Side-chain chemistry at a nanobody interface with a RelE/ParE family toxin

An exposed stretch of β-strands offers a binder an awkward mixture of chemistry. On this type II toxin-antitoxin system RelE/ParE family toxin from Sulfurimonas, leucine and tyrosine side chains lie among small hydroxyl-bearing residues, with a helix and charged loops alongside. A binder has to cover the nonpolar surface without stranding polar groups that would otherwise be satisfied by water.

The target sequence is: MKIKVLFTSNAVHKLDKIADYIYEKTQSKKLTRNYLKKLREFLASTLQNFPKAGRPADEIYKNTRKLVYQSYSIIYSYDDEEDHIVYILTLYRENLP

The starting binder, a nanobody of 121 residues, is: QVQLVESGGGLVQAGGSLRLSCAASGFTSSNLIMHWYRQAPGKEREWVAAINTGTGITHYADSVKGRFTISRDNAKNTVYLQMNSLKPEDTAVYYCNVVEFLSPTRRKRYWGQGTQVTVSA

The two are predicted to dock like this:
Amino acid sequence: MKIKVLFTSNAVHKLDKIADYIYEKTQSKKLTRNYLKKLREFLASTLQNFPKAGRPADEIYKNTRKLVYQSYSIIYSYDDEEDHIVYILTLYRENLP
Amino acid sequence: QVQLVESGGGLVQAGGSLRLSCAASGFTSSNLIMHWYRQAPGKEREWVAAINTGTGITHYADSVKGRFTISRDNAKNTVYLQMNSLKPEDTAVYYCNVVEFLSPTRRKRYWGQGTQVTVSA
Repeated sequence: MKIKVLFTSNAVHKLDKIADYIYEKTQSKKLTRNYLKKLREFLASTLQNFPKAGRPADEIYKNTRKLVYQSYSIIYSYDDEEDHIVYILTLYRENLP
Repeated sequence: QVQLVESGGGLVQAGGSLRLSCAASGFTSSNLIMHWYRQAPGKEREWVAAINTGTGITHYADSVKGRFTISRDNAKNTVYLQMNSLKPEDTAVYYCNVVEFLSPTRRKRYWGQGTQVTVSA
């Protein structure tokens, strides 16, 4: 049974903010798109195969897990009772206030 | 109060088409992910498709890609499943499922009653 990795509206908004930051840094649409593509691919492949790969993150949000990709933290939930669905809830860059 | 009403099921011959509807009301958040699931007799419930009603982003099970299209009409708070090129193995009760995200720590799940789809050879 295949795990589905779905992004909430908040997560998509956060990905847009990440894209803005990468573009500001690189001034390249191509590099920005490629970075976001790799981030999405990392999340999909990792969590489709290993939905519990992230550490428990109840101290941040109850019943969530945290996975790290480079400097970004990804907060997600996985509940076996939800028919094997992972919800990506938010993303943020480490060391931001 | 939250209500989910599926409709559009019926009997159709193989190769035919049906459009399922899931009318949703009573939600306090616009941050919804709406799913279609199906369950054939004696089989486990199978995920079919999902749509994020805020962003319009869609996802499909491999078994239905290219044949089924999930879509939304936010003005009517309704999600549709257009099912084309139907096969006998698509025969099942189809369920609408909505997940309402109220915050990162609060979400609610709702199930419809189901609508029967029968595809004859």

Numbering runs sequentially along each chain and follows no antibody scheme. All structures and binding outcomes here are computed, and none has been measured.

At the outset, the binder's CDR1 meets target Leu6, Ser9 and Tyr87, while CDR2 lies along the stretch from target Leu6 to Val12. CDR3 extends over target Tyr87 and Leu89 toward the surrounding loops. Every substitution below is in the binder, and each mutant is made from, and compared with, the current lead.

Ile57 to Ser, in CDR2, is predicted to be advantageous and gives a new lead. The isoleucine only grazes target Val12, and the serine has no lasting contact with the target. No new interaction explains the gain, although a small polar group may suit a position where a hydrophobic one finds so little to cover.

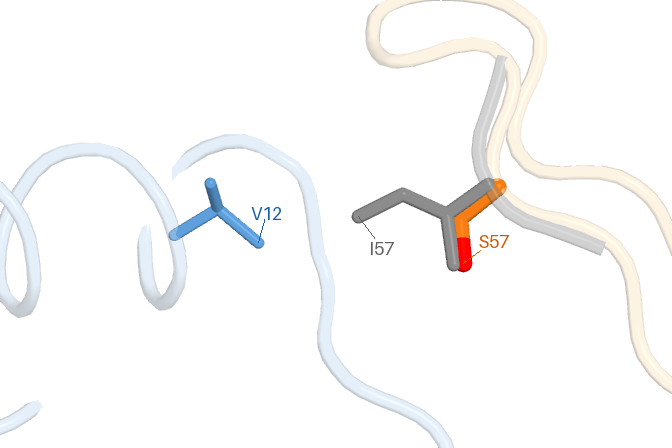
Ile57 to Ser near target Val12, with the old side chain in gray, the new one in orange and target residues in blue. Throughout, dashed lines are the polar contacts of just the one model drawn; only those that persist from model to model count as bonds in the text.

With Gly54 to Phe, also in CDR2, the modelled interface deteriorates sharply. Glycine hardly reaches target Ser9, whereas the phenyl ring rests against it. The added contact is probably a poor chemical match, since a bulky nonpolar ring offers the serine hydroxyl no good hydrogen-bonding partner. Gly54 stays.

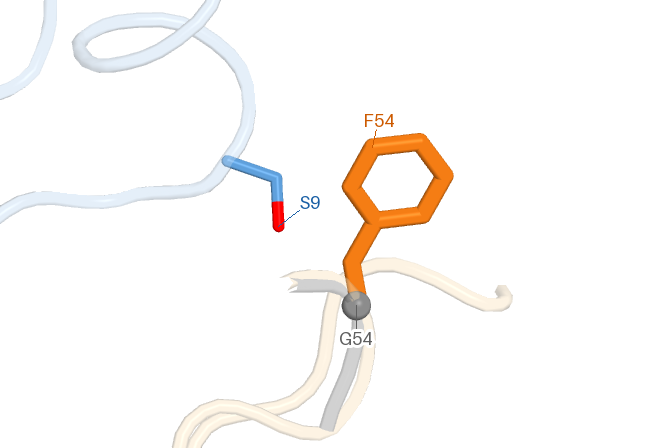
Gly54 to Phe beside target Ser9.

Asn31 to Ser in CDR1, together with Arg107 to Lys in CDR3, yields a better predicted binder, and both are carried forward. Position 31 gives up its hydrogen bond to target Ser9 and keeps only a faint touch. Position 107 loses its hydrogen bond to target Ser77 but still lies against Tyr87, and binder Pro104 comes to meet target Asn10. These contacts do not readily explain the gain or show which substitution supplies it.

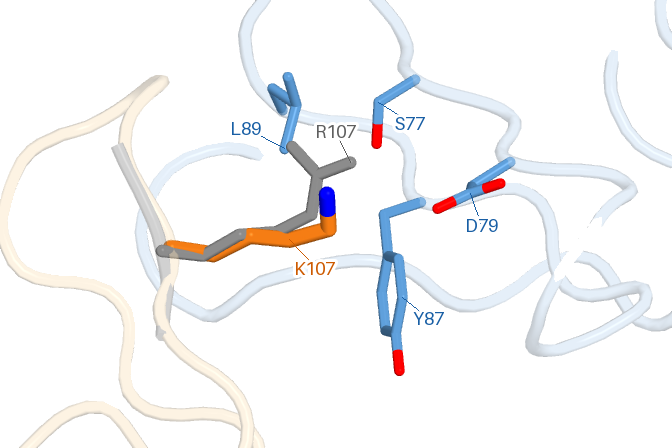
Arg107 to Lys among target Ser77, Asp79, Tyr87 and Leu89.

Phe101 to Arg, in CDR3, makes the nanobody far less likely to bind, by the model. The phenylalanine spans target Thr8, Tyr87 and Leu89, and with arginine in its place the complex can no longer be modelled reliably. This suggests that the ring anchors the binder on a largely nonpolar patch, where a flexible, charged side chain would be costly to bury. The current lead stands.

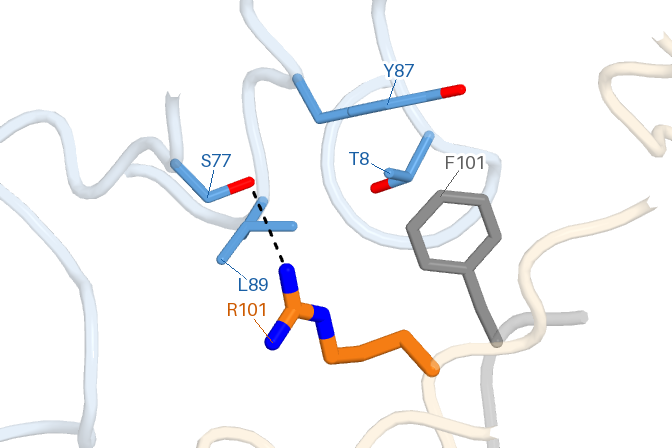
Phe101 to Arg with target Thr8, Ser77, Tyr87 and Leu89.

The CDR3 pair Val99 to Tyr and Phe101 to Leu is predicted to be severely damaging and is discarded. Both original residues touch target Tyr87, and the mutant has no dependable binding geometry. Leucine may cover the patch less well than a flat ring, or tyrosine may crowd the space that valine occupies; the two effects cannot be separated.

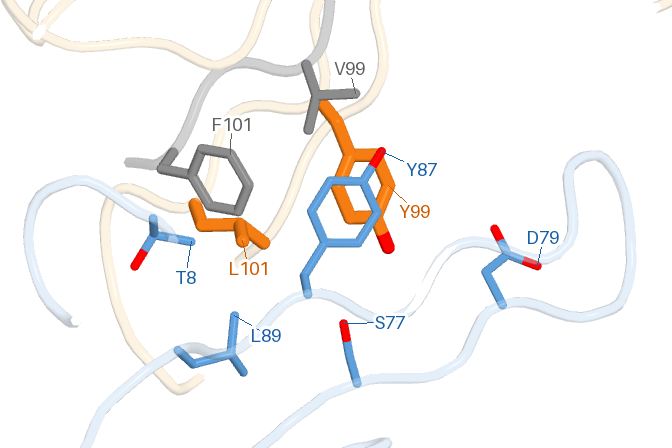
Phe101 to Leu and Val99 to Tyr near target Thr8, Tyr87 and Leu89.

Asn52 to Tyr, in CDR2, gives a much poorer predicted binder. The asparagine hydrogen-bonds to target Ser9 and to the backbone of Phe7. Tyrosine engages Ser9 closely, through both side chain and backbone, but the Phe7 bond disappears and binder Thr55 leaves target Val12. Although binder His35 and Arg109 make new contacts with target Tyr87, these do not compensate. The compact amide, which is retained, appears to hold CDR2 against the strand in a way the long ring cannot.

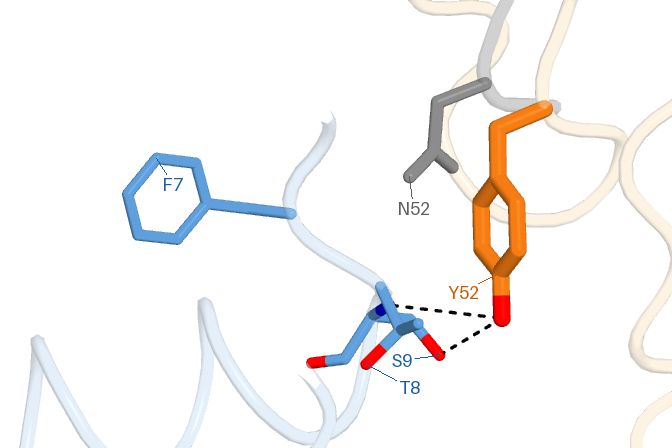
Asn52 to Tyr alongside target Phe7, Thr8 and Ser9.

When His35 to Phe in CDR1 accompanies Phe101 to Val, the modelled interface deteriorates drastically, and neither is kept. No credible arrangement of the complex emerges. Phenylalanine cannot reproduce the histidine's hydrogen bond to target Tyr87, and valine is probably too short to span Thr8, Tyr87 and Leu89. Either loss could be responsible.

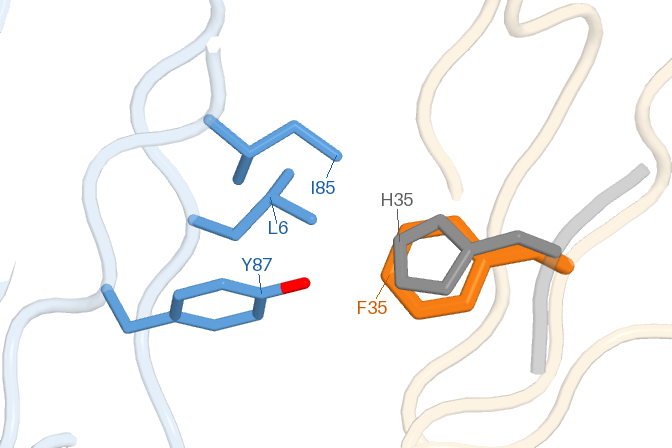
His35 to Phe near target Leu6, Ile85 and Tyr87.

Thr55 to Ile in CDR2, with Arg109 to His in CDR3, is predicted to be tolerated, with no clear advantage, so the current lead is unchanged. Isoleucine sits against target Val12 as threonine does. The histidine abandons the arginine's salt bridge to target Asp83, but binder Arg45 in the framework takes up that acid, and Lys107 gains a hydrogen bond to target Ser77. The exchange of partners may explain the even result.

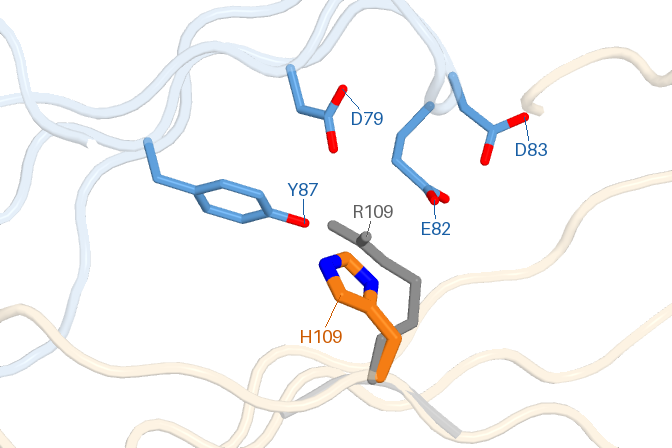
Arg109 to His with target Asp79, Glu82, Asp83 and Tyr87.

A mutant carrying Asn52 to Ser and Gly54 to Ser is less likely to bind, by the model, and is set aside. Ser52 holds neither of the asparagine's hydrogen bonds, and Ser54 only brushes target Ser9. Binder Ser31 picks up a bond to Ser9, while framework Tyr37 loses one to target Asp83. Position 54 is not excluded as a cause, but both replacements of Asn52 forfeit the bond to the target's Phe7 backbone, which points to the value of that interaction.

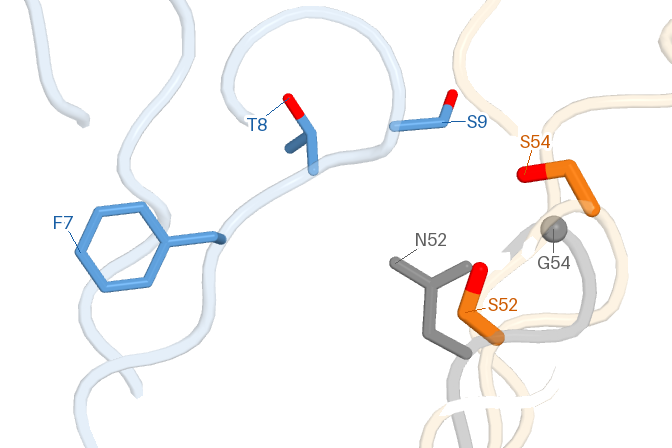
Asn52 to Ser and Gly54 to Ser beside target Phe7, Thr8 and Ser9.

Combining Phe101 to Tyr with Lys107 to Leu produces a far poorer predicted binder. The tyrosine keeps only target Thr8, while the leucine lies on Tyr87 and Leu89. Binder Thr105 comes away from target Tyr61 and Leu89, and Tyr37 loses its bond to target Asp83. The extra hydroxyl may displace the ring, although removing the charge at 107 could also unsettle CDR3. Both are dropped.

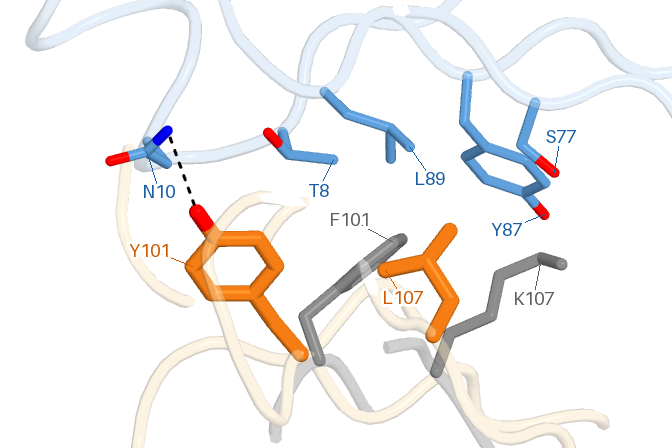
Phe101 to Tyr and Lys107 to Leu around target Thr8, Tyr87 and Leu89.

With Gly54 to Asp and Pro104 to Ile, in CDR2 and CDR3 respectively, the modelled interface improves, and this mutant becomes the current lead. Aspartate meets target Ser9 and hydrogen-bonds to it, a bond that neither phenylalanine nor serine makes from this position. Where proline touches target Asn10, isoleucine settles against Tyr61, Leu89 and Thr90, a suitable setting for a branched hydrocarbon. Binder Arg45 also pairs with target Asp83. Each substitution is chemically plausible, but their shares of the gain are unknown.

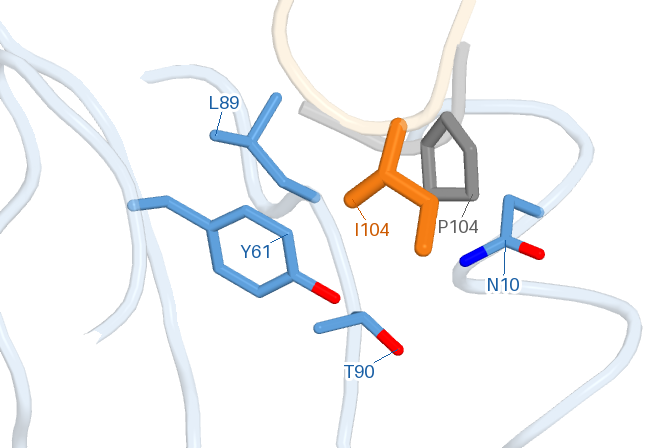
Pro104 to Ile among target Asn10, Tyr61, Leu89 and Thr90.

Lys107 to Arg, which restores the starting residue, is predicted to be advantageous and is adopted. Lysine forms a salt bridge with target Asp79, whereas arginine hydrogen-bonds to Ser77; both lie against Tyr87. The flat guanidinium group may be better at combining polar and aromatic contacts, even though binder Val99 loosens from target Tyr87 and Thr105 from Leu89. This hints that the earlier paired gain owes more to Ser31 than to lysine, though the background has since changed.

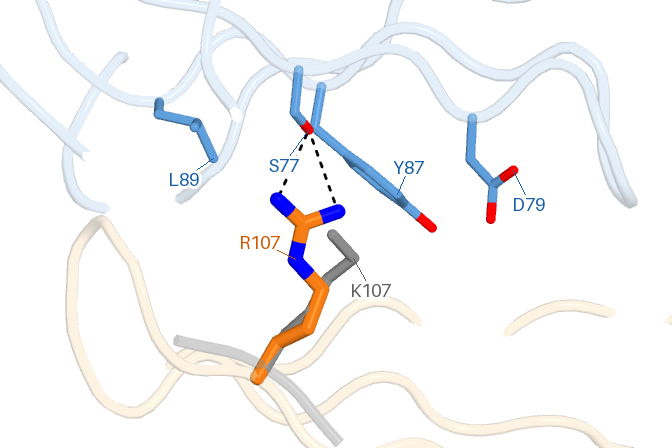
Lys107 to Arg with target Ser77, Asp79, Tyr87 and Leu89.

Val99 to Phe is a poorer predicted binder than the current lead and is not retained. The ring makes fuller contact with target Tyr87 than valine does, but binder Arg107 loses its bond to target Ser77. The framework contacts also shift, with binder Trp47 reaching target Ile85 and the Tyr60 backbone bonding to target Lys4. An aromatic residue at 99 may force the neighbouring interface to rearrange, a reading consistent with the earlier tyrosine.

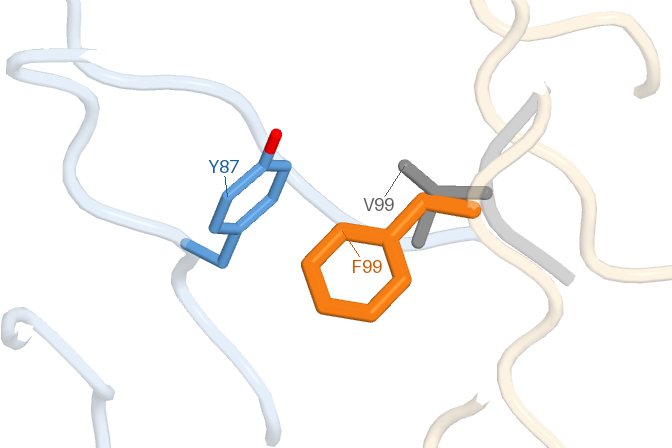
Val99 to Phe next to target Tyr87.

Ile104 to Tyr with Arg109 to Glu is predicted to be damaging, leaving the current lead in place. Tyrosine keeps target Leu89 and Thr90 but exchanges Tyr61 for Ile60. At 109, salt bridges to target Glu82 and Asp83 give way to a carboxylate close to Asp83. Repulsion is a reasonable explanation, particularly as histidine is tolerated there in another pairing, but the tyrosine may contribute.

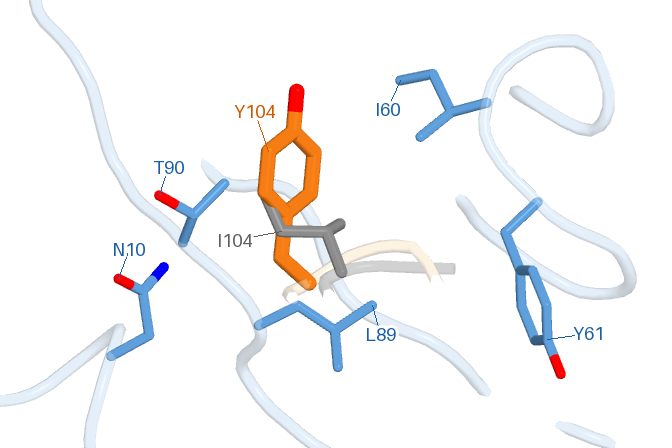
Ile104 to Tyr near target Ile60, Tyr61, Leu89 and Thr90.

Ile33 to Asp in CDR1, alongside Ile104 to Val, leaves the nanobody much less likely to bind, by the model, and both are rejected. Valine preserves the isoleucine's contacts with target Tyr61, Leu89 and Thr90. Aspartate gains a hydrogen bond to target Tyr87 but loses Leu6, while binder Asn52 releases the target's Phe7 backbone and Phe101 leaves Leu89. Suspicion therefore falls on the charge introduced into a nonpolar contact, although it is not tested alone.

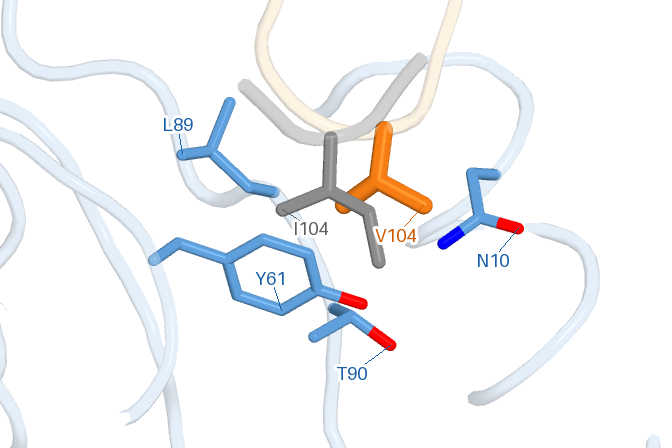
Ile104 to Val with target Asn10, Tyr61, Leu89 and Thr90.

For His35 to Met with Phe101 to Thr, predicted binding is far poorer, and the current lead remains. The model cannot place this mutant on the target with any certainty. Methionine is a weak substitute for histidine as a hydrogen-bonding partner of target Tyr87, and threonine offers little of the ring's nonpolar surface. Because His35 changes only together with Phe101, its own importance is unresolved.

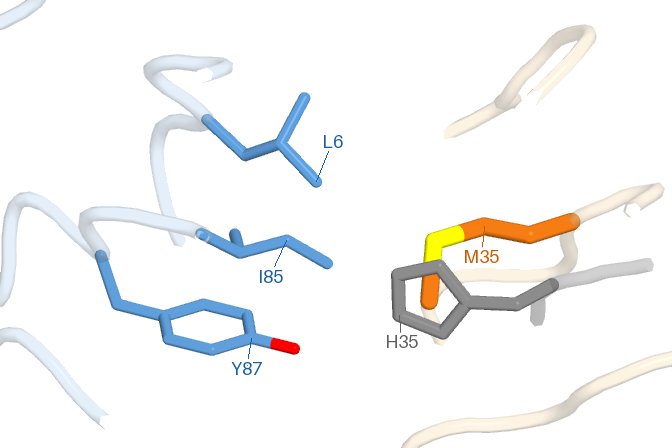
His35 to Met near target Leu6, Ile85 and Tyr87.

On changing Ile33 to Leu, the modelled interface deteriorates, and isoleucine is kept. Leucine still touches target Tyr87 but, like aspartate, loses Leu6. Since the two isomers are equal in size and similarly hydrophobic, the position of the branch seems to determine whether the side chain can reach both target residues.

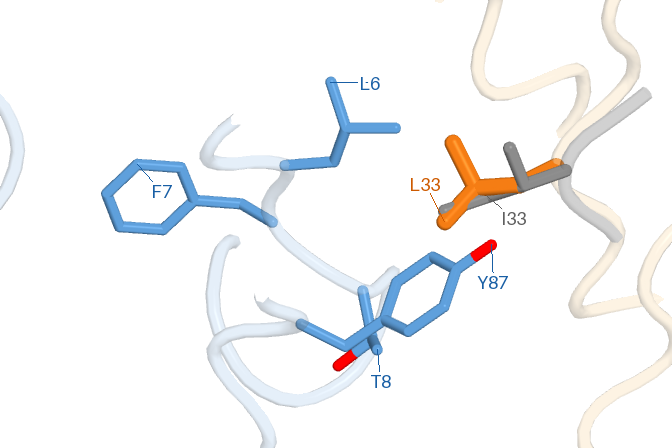
Ile33 to Leu beside target Leu6, Phe7, Thr8 and Tyr87.

The best design overall is the lead obtained by restoring Arg107. It differs from the start by Asn31 to Ser, Gly54 to Asp, Ile57 to Ser and Pro104 to Ile, and it is a far better predicted binder, with a confidently modelled interface.

Its sequence is: QVQLVESGGGLVQAGGSLRLSCAASGFTSSSLIMHWYRQAPGKEREWVAAINTDTGSTHYADSVKGRFTISRDNAKNTVYLQMNSLKPEDTAVYYCNVVEFLSITRRKRYWGQGTQVTVSA

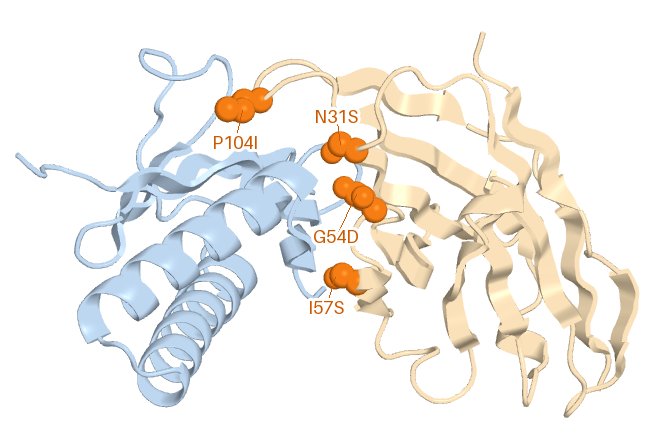
The whole final complex, with the target in pale blue, the binder in pale orange and the side chains that differ from the start as orange spheres.

The predictions favor a closely fitted nonpolar centre over target Leu6, Thr8, Tyr87 and Leu89. Binder position 101 appears to need phenylalanine, since every mutant lacking it is predicted to be far poorer, although only arginine is tested alone. Isoleucine suits position 33, bridging target Leu6 and Tyr87, and a small valine is preferred at 99. A branched aliphatic residue at 104 fits target Tyr61, Leu89 and Thr90, with the caveat that it is only ever changed in a pair.

Around this centre, the model prefers well-placed polar groups on the binder: Asn52 for the target's Phe7 backbone and Ser9, Asp54 for Ser9, and Arg107 for Ser77 and Tyr87. His35 supplies a hydrogen bond to target Tyr87, small serines serve at 31 and 57, and Arg109 complements target Glu82 and Asp83, though it seems replaceable. The predictions argue against aromatic bulk at binder positions 52, 54 and 99, against charge at 101 and probably at 33, and against an acid facing the target's acidic loop.